A phenylalanine stands out at the binding site on the large ribosomal subunit protein uL22 from Parafrankia sp., in a hydrophobic patch bordered by both acidic and basic side chains. The binder is a 70-residue minibinder that meets this patch with two helices. All structures and binding outcomes described here are computed predictions, not measurements.

Target sequence, which may be one domain of the protein: MADDLVDGLTRAGLPGAKATARYVHTSPTKARRVVDLVRGRSASEALDILRFAPQAASTDVYKVVASAVANAENNHNLDPATLWIGAAYVDEGPTLKRIRPRAQGRAYRIRKRTSHITVVVESREPVSTGAGARTTRRAR

Starting binder sequence: QRLSEMSEDEQLDIFISFLQAFDKARKEKGKESPEEISDFLKSWTEIQEKGLEIEEIKRIFDKYLESFLQ

Here is the predicted structure of the unmutated complex.
């Protein structure tokens, strides 16, 4: 029953957004390996890692992170440069059944696990450490 | 054995190993900017495109990390 977002705030009380991809055609185990790589990183760093990680599930996780960032930018006017992955997790989806064409007179059923991938990003504005802090313009 | 000839899980294991070593080195130097990880990832991409043997890749990354730590 824990909500990832309440009134645009994450569980840490920071402005944020989330995205979920459901019924992704990858096993939860594989997806979790990738999600674990990027949990707690900045969104920009996570996207870079996901572009280059050598696993098919990285593409799926990349899309979810990118969607969460876009949601934060477009729907909540958050600066993508301030976004961090505050939560990321994989839920097991239904197992899809598929019938493989006959070989030697028998049809085979194939079980394909699916995943639901959720990424929550939150804005962590850095505190200026010195002179010359720049005013950040709000995205439109 | 070339990186591209390895299984997906084996390639990921190698990638994770290098990323963890880079993360450790970055924390020791106090450098956690996104630009530094981007340089690391560019090296990974260039190596993948060259089709190098795993032992050559390990040597290149070891030298990269030694250079970074100095």
């Amino acid at each position: 029953m824990a909500d990832d977002l309440v009134d645009g705030l994450t569980r840490a009380g920071l402005p944020g957004a989330k995205a979920t991809a459901r019924y992704v055609h990858t096993s939860p185990t594989k997806a979790r390996r990738v999600v674990d790589l990027v949990r707690g990183r900045s969104a920009s760093e996570a996207l870079d890692i996901l572009r280059f990680a050598p696993q098919a599930a990285s593409t799926d996780v990349y899309k979810v992170v990118a969607s969460a960032v876009a949601n934060a930018e477009n729907n909540h006017n958050l600066d993508p440069a301030t976004l961090w992955i505050g939560a990321a997790y994989v839920d097991e989806g239904p197992t899809l059944k598929r019938i493989r064409p006959r070989a030697q007179g028998r049809a085979y059923r194939i079980r394909k696990r699916t995943s639901h991938i959720t990424v929550v990003v939150e804005s962590r504005e850095p505190v200026s450490t010195g002179a010359g802090a720049r005013t950040t313009r709000r995205a439109r | 054995q070339r990186l591209s000839e390895m299984s997906e899980d084996e390639q990921l294991d190698i990638f994770i190993s290098f990323l963890q070593a880079f993360d450790k080195a970055r924390k020791e130097k106090g450098k956690e900017s996104p630009e530094e990880i981007s340089d690391f990832l560019k090296s990974w991409t260039e190596i993948q495109e060259k089709g190098l043997e795993i032992e050559e890749i390990k040597r290149i990354f070891d030298k990269y990390l030694e250079s970074f730590l100095q």

The phenylalanine is the target's Phe52, and Leu37, Ile49, Ala53 and Pro54 complete the patch. In the starting design, Phe15, Ile16 and Leu19 of the binder's first helix and Ile37, Leu41 and Trp44 of its second cover this surface. At the margins, the binder's Asp9 and Asp13 form salt bridges with the target's Arg33, while its Asp23 and Arg26 pair with the target's Arg41 and Glu45, respectively. Each candidate is built on, and compared with, the best design so far, called the reference. All mutations are in the binder.

The first candidate changes Ser38 to Arg in the second helix, and computed binding goes up. The serine has no lasting contact with the target, whereas the arginine forms a salt bridge with the target's Asp48. A long, positive side chain appears to reach an acidic partner that serine cannot. Smaller contacts also shift, with the binder's Asp9 gaining a hydrogen bond to the target's Gln55 and its Ile16 leaving the target's Leu37. This candidate becomes the reference.

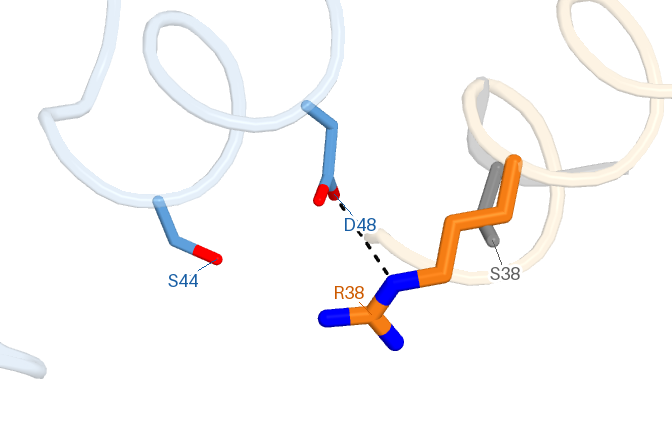
Ser38 to Arg near the target's Ser44 and Asp48, with the old side chain in gray, the new one in orange and target residues in blue. Throughout, dashed lines are the polar contacts of just the one model drawn; the description keeps to bonds found in a majority of the models.

Leu19 to Ala together with Asp23 to Arg, both in the first helix, makes predicted binding much weaker. No reliable bound arrangement emerges, so only the old contacts can be read. Leu19 rests against the target's Leu37, Arg41 and Ile49, and Asp23 pairs with Arg41. Alanine would remove much of that hydrophobic cover, and arginine would face a charge of its own sign, though it might suit the nearby Glu45. Either mutation could be responsible.

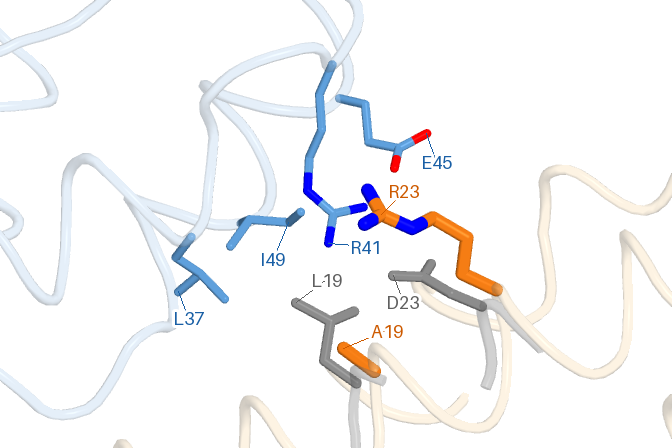
Leu19 to Ala and Asp23 to Arg, laid onto the reference pose, with the target's Leu37, Arg41, Glu45 and Ile49.

With Asp9 to Ile, near the start of the first helix, computed binding goes down. The aspartate holds the target's Arg33 through a salt bridge and a backbone hydrogen bond, and it also hydrogen bonds to Gln55. Isoleucine gives up these interactions and leans against the target's Lys30 instead. A nonpolar contact seems a poor substitute for an acid at this basic edge of the site.

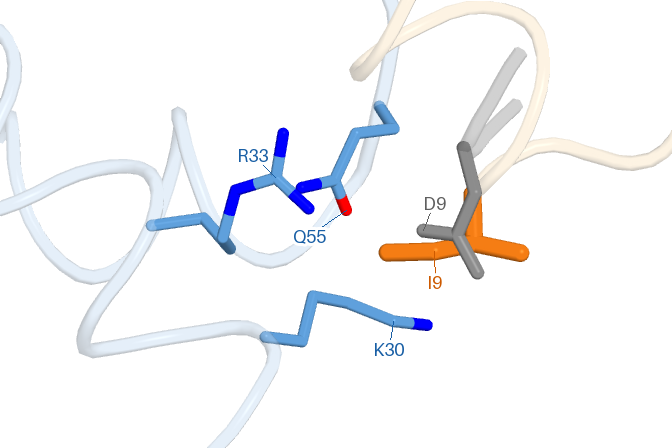
Asp9 to Ile beside the target's Lys30, Arg33 and Gln55.

The next candidate takes Leu41 to Phe in the second helix, and its predicted binding is weaker. Both side chains touch the target's Asp48, Ile49 and Phe52, so the ring finds no new partner. Nearby, the binder's Phe15 and Leu19 lose the target's Leu37, while Ile16 picks it up. The extra bulk may disturb the seating of the first helix, although the contacts at position 41 do not themselves explain the result.

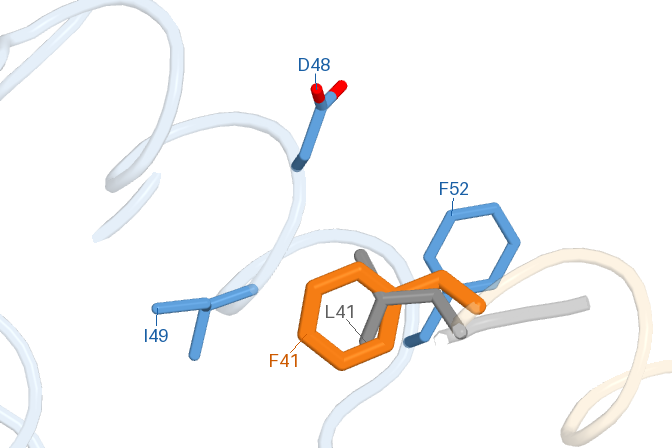
Leu41 to Phe with the target's Asp48, Ile49 and Phe52.

Computed binding goes down sharply when the first helix carries Leu12 to Glu. The leucine lies against the target's Arg33 and Gln55. Glutamate makes a salt bridge with the former and a hydrogen bond with the latter, which looks favorable, but the binder's Asp9 loses its hold on Arg33 and its Gln11 leaves the target's Pro54. The new acid may simply take over an existing partner, while placing a charge where nonpolar surface is preferred.

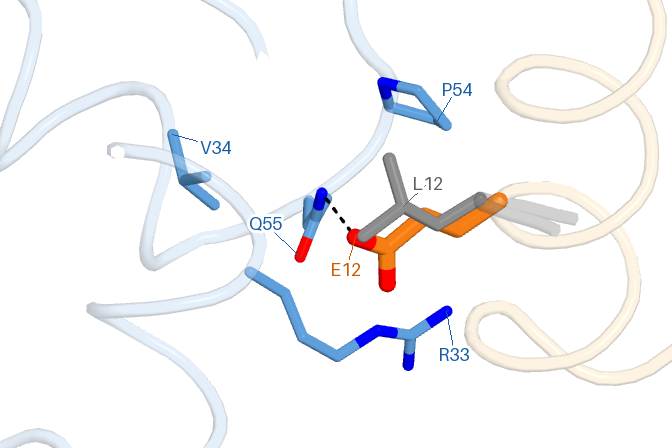
Leu12 to Glu among the target's Arg33, Val34, Pro54 and Gln55.

Leu12 to Lys is paired with Ile37 to Leu in the second helix, and predicted binding is far weaker. The candidate cannot be placed on the target with confidence. Lysine would bring a positive charge to where Leu12 meets the target's Arg33, while leucine would reshape the contact that Ile37 makes with the target's Glu45 and Ile49. The charge is the more obvious suspect, but the two effects are not separated.

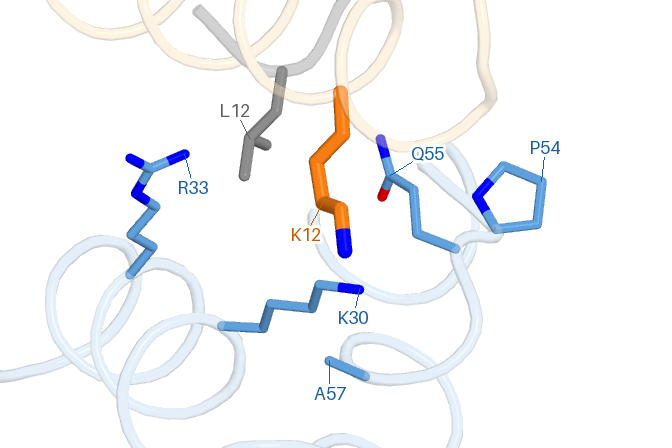
Leu12 to Lys with the target's Lys30, Arg33, Pro54, Gln55 and Ala57.

Changing Leu19 to Phe brings computed binding down. The ring keeps the leucine's contacts with the target's Arg41 and Ile49 but loses Leu37, which the binder's Ile16 now touches. A new salt bridge between the binder's Asp9 and the target's Lys30 does not make up the difference. Leucine's branched shape probably fits this part of the patch better than a flat ring does.

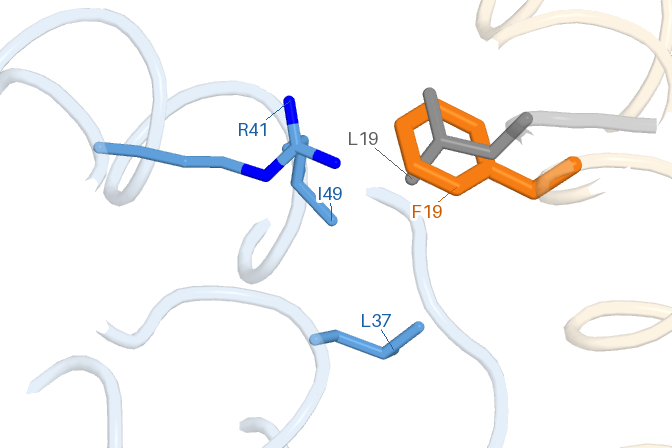
Leu19 to Phe near the target's Leu37, Arg41 and Ile49.

A candidate with Gln11 to Phe and Leu12 to Tyr, neighbors in the first helix, has much weaker predicted binding. Phe11 touches the target's Pro54, as the glutamine does, and Tyr12 adds Val34 and Pro54 to the leucine's partners. Further along, however, the binder's Phe15 loses the target's Leu37 and its Leu19 loses Arg41. The rings may gain local contact at the expense of the fit of the helix as a whole, and neither can be blamed alone.

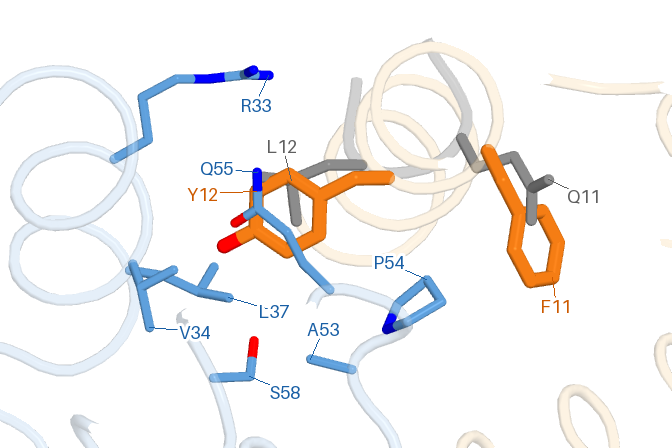
Gln11 to Phe and Leu12 to Tyr with the target's Arg33, Val34, Leu37, Ala53, Pro54, Gln55 and Ser58.

Glu8 to Val combined with Asp13 to Pro, again in the first helix, sends computed binding steeply down. Valine settles against the target's Pro54 and Gln55, which the glutamate only grazes. Proline forfeits the aspartate's salt bridge with the target's Arg33 and makes no persistent contact of its own. It also lacks the backbone NH that a helix uses for hydrogen bonding, making it the likelier cause, though it is not tested alone.

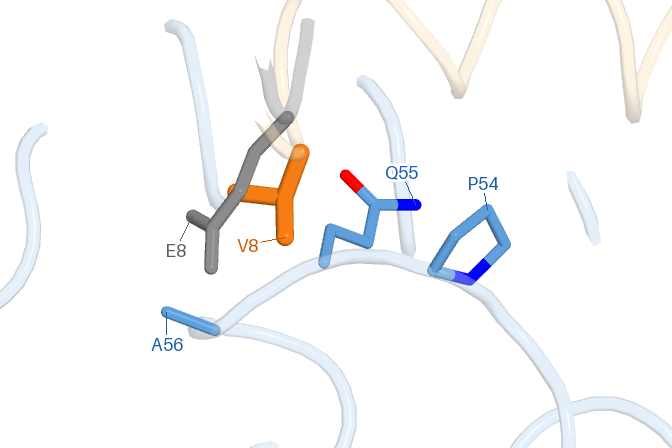
Glu8 to Val beside the target's Pro54, Gln55 and Ala56.

Predicted binding is weaker for Glu8 to Asn. The glutamate brushes the target's Pro54, Gln55 and Ala56, and the shorter asparagine brushes only the first two. The binder's Asp9 also loses its backbone hydrogen bond to the target's Arg33. Lost reach may matter, but contacts this light offer little explanation.

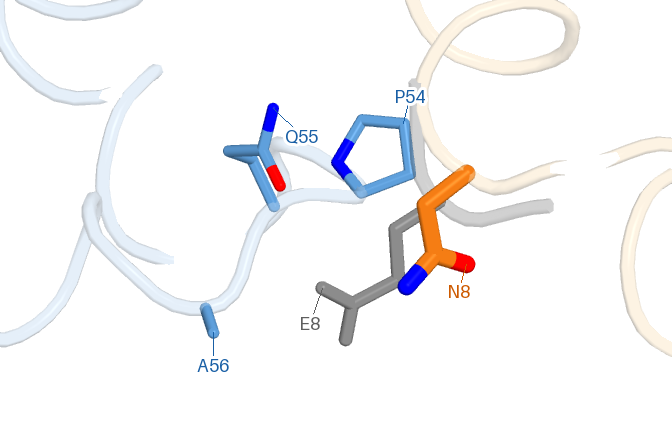
Glu8 to Asn with the target's Pro54, Gln55 and Ala56.

Asp9 to Glu and Ile37 to Glu, one in each helix, together make predicted binding much weaker. No dependable complex is obtained. The first mutation keeps the charge that pairs with the target's Arg33, though on a longer side chain. The second would replace a hydrophobic contact with the target's Ile49 and set an acid beside its Glu45. That is the more plausible cause, but it is not isolated.

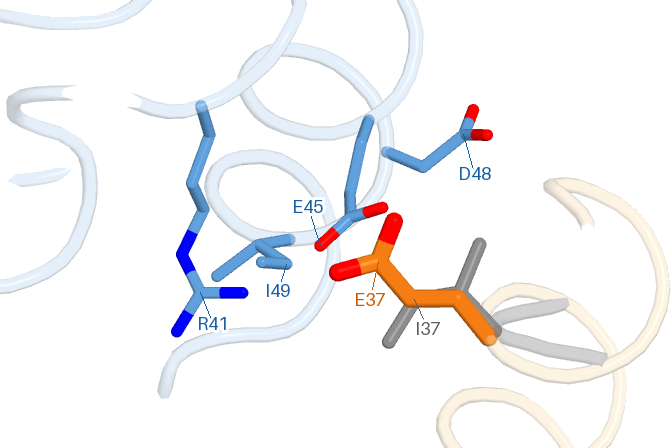
Ile37 to Glu, laid onto the reference pose, with the target's Arg41, Glu45, Asp48 and Ile49.

For Asp23 to Tyr, computed binding goes down. The aspartate forms a salt bridge with the target's Arg41 but sits close to the similarly charged Glu45. Tyrosine removes that repulsion, hydrogen bonds to Glu45 and lies against Arg41 and Ile49. Yet the salt bridge is gone, and the binder's Leu19 loses the target's Leu37 and Arg41. The charge pair and the neighboring leucine's fit appear to be worth more than the ring's contacts.

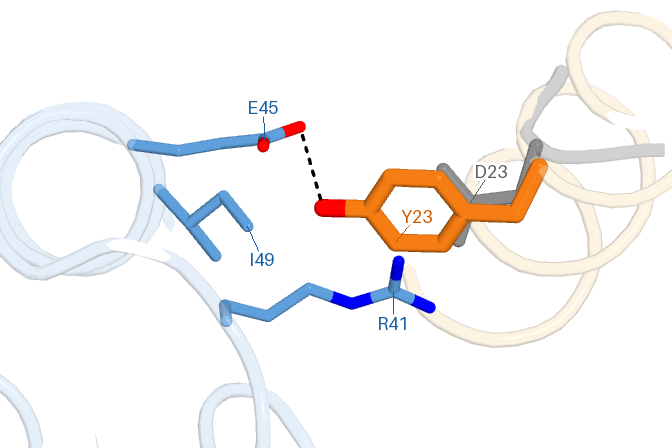
Asp23 to Tyr among the target's Arg41, Glu45 and Ile49.

When Leu12 to Ile accompanies Asp13 to Trp, predicted binding is far weaker. Isoleucine shifts from the target's Arg33 toward Pro54 while keeping Gln55. Tryptophan lies against Arg33 but cannot replace the aspartate's salt bridge, and the binder's Asp9 loses its hydrogen bonds to Arg33 and Gln55. The thinning of this polar network may account for the drop, though each mutation's share is unknown.

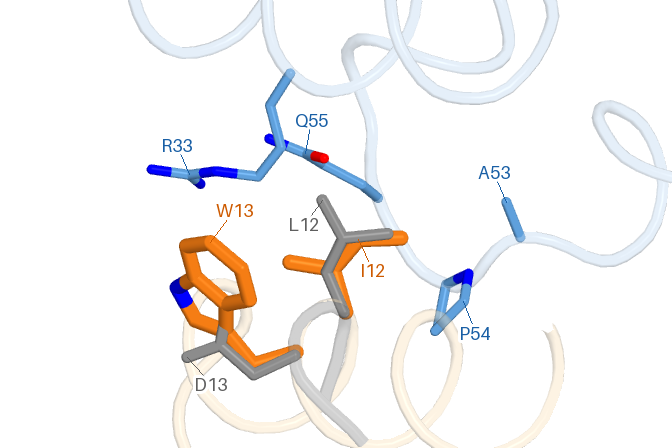
Leu12 to Ile and Asp13 to Trp with the target's Arg33, Ala53, Pro54 and Gln55.

Leu12 to Met, together with Thr45 to Gly in the second helix, makes predicted binding stronger. Methionine keeps the target's Arg33 and Gln55 and extends to Ala53 and Pro54. Position 45 only skims the target's Phe52 before and after. Elsewhere, the binder's Phe15, Ile16 and Arg38 gain contacts with the target's Phe52, Leu37 and Ser44, respectively. A flexible, unbranched, nonpolar chain may fill the space at position 12 without crowding it, but the gain belongs to the pair. Both mutations enter the reference.

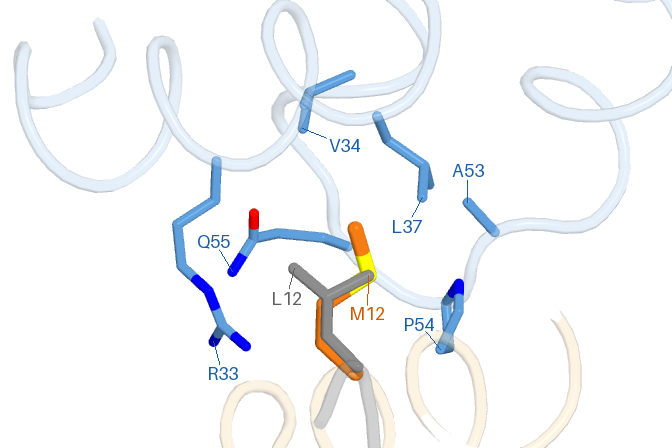
Leu12 to Met among the target's Arg33, Val34, Leu37, Ala53, Pro54 and Gln55.

Computed binding is essentially unchanged by Glu8 to Gln. In the current reference, the glutamate touches the target's Gln55 and hydrogen bonds to the backbone of Ala56. Glutamine loses the first contact and keeps the second. Set beside the asparagine result, this suggests that length matters more here than charge, although the references differ. Glu8 is retained.

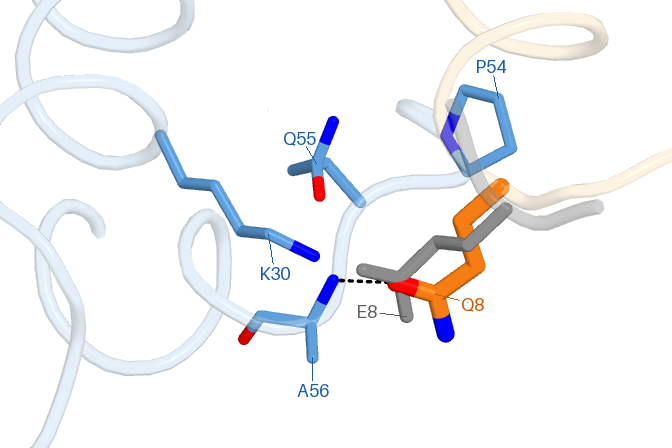
Glu8 to Gln near the target's Lys30, Pro54, Gln55 and Ala56.

With Pro34 to Leu, at the start of the second helix, computed binding goes up. The proline stays largely clear of the target, whereas leucine reaches the target's Ser44 and Glu45. The binder's Arg38 gives up its hydrogen bond to Ser44, but the added surface at the rim seems to outweigh that loss. Leu34 is carried forward into the reference.

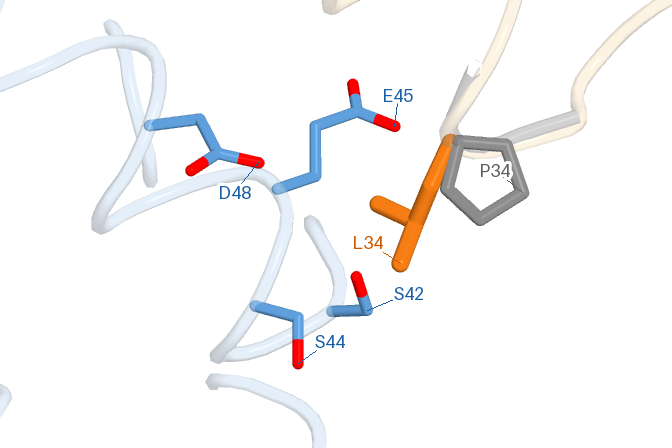
Pro34 to Leu with the target's Ser42, Ser44, Glu45 and Asp48.

Arg38 to Asp leaves predicted binding weaker. The arginine lies along the target's Asp48 and forms a salt bridge with it, while aspartate sets one negative charge near another. The binder's Leu34 also loses the target's Ser44. Together with the serine comparison, this supports a preference for positive charge at position 38, and the arginine stays.

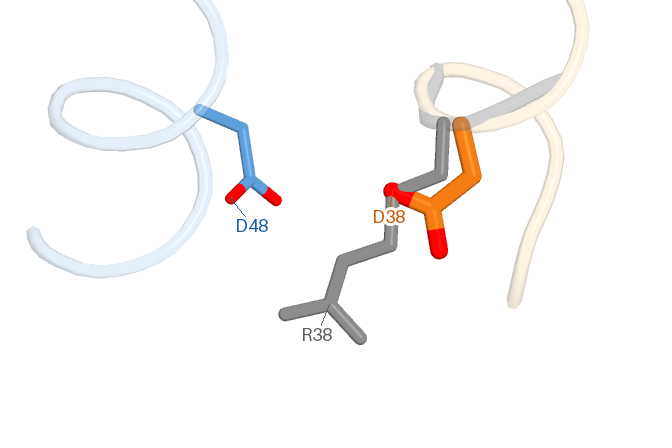
Arg38 to Asp beside the target's Asp48.

The best design overall carries Leu12 to Met, Pro34 to Leu, Ser38 to Arg and Thr45 to Gly. Its predicted binding is much stronger than that of the starting design, and its interface is modelled with confidence.

Final binder sequence: QRLSEMSEDEQMDIFISFLQAFDKARKEKGKESLEEIRDFLKSWGEIQEKGLEIEEIKRIFDKYLESFLQ

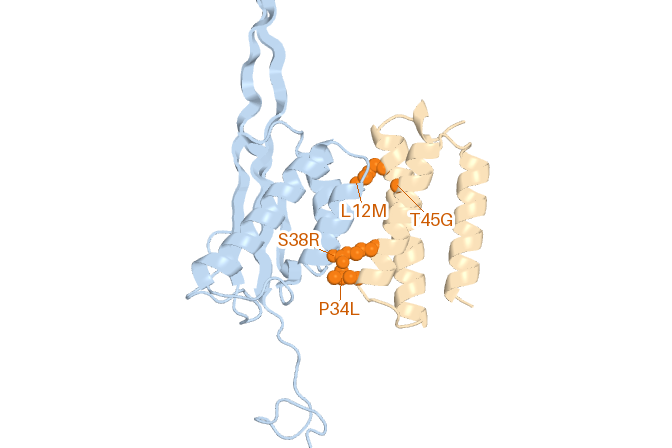
The whole final complex, with the target in pale blue, the binder in pale orange and the side chains that differ from the start as orange spheres.

For this target, the predictions favor a closely fitted hydrophobic center. The binder's Phe15, Ile16, Leu19, Ile37, Leu41 and Trp44 cover the patch around the target's Leu37, Ile49, Phe52 and Pro54, although Phe15, Ile16 and Trp44 are never varied. Leucine is preferred to phenylalanine at binder positions 19 and 41. Position 12 does best with methionine, tested only alongside Gly45, and leucine at 34 extends the interface to the target's Ser44 and Glu45.

Around that center, the predictions favor matched polar side chains: aspartates at binder positions 9 and 13 by the target's Arg33 and Gln55, aspartate at 23 for Arg41, arginine at 38 for Asp48, and a long polar residue at 8 to reach the backbone of Ala56. They disfavor charge at position 12, an acid facing Asp48, and bulky or nonpolar replacements for the binder's aspartates, even when these bring new contacts.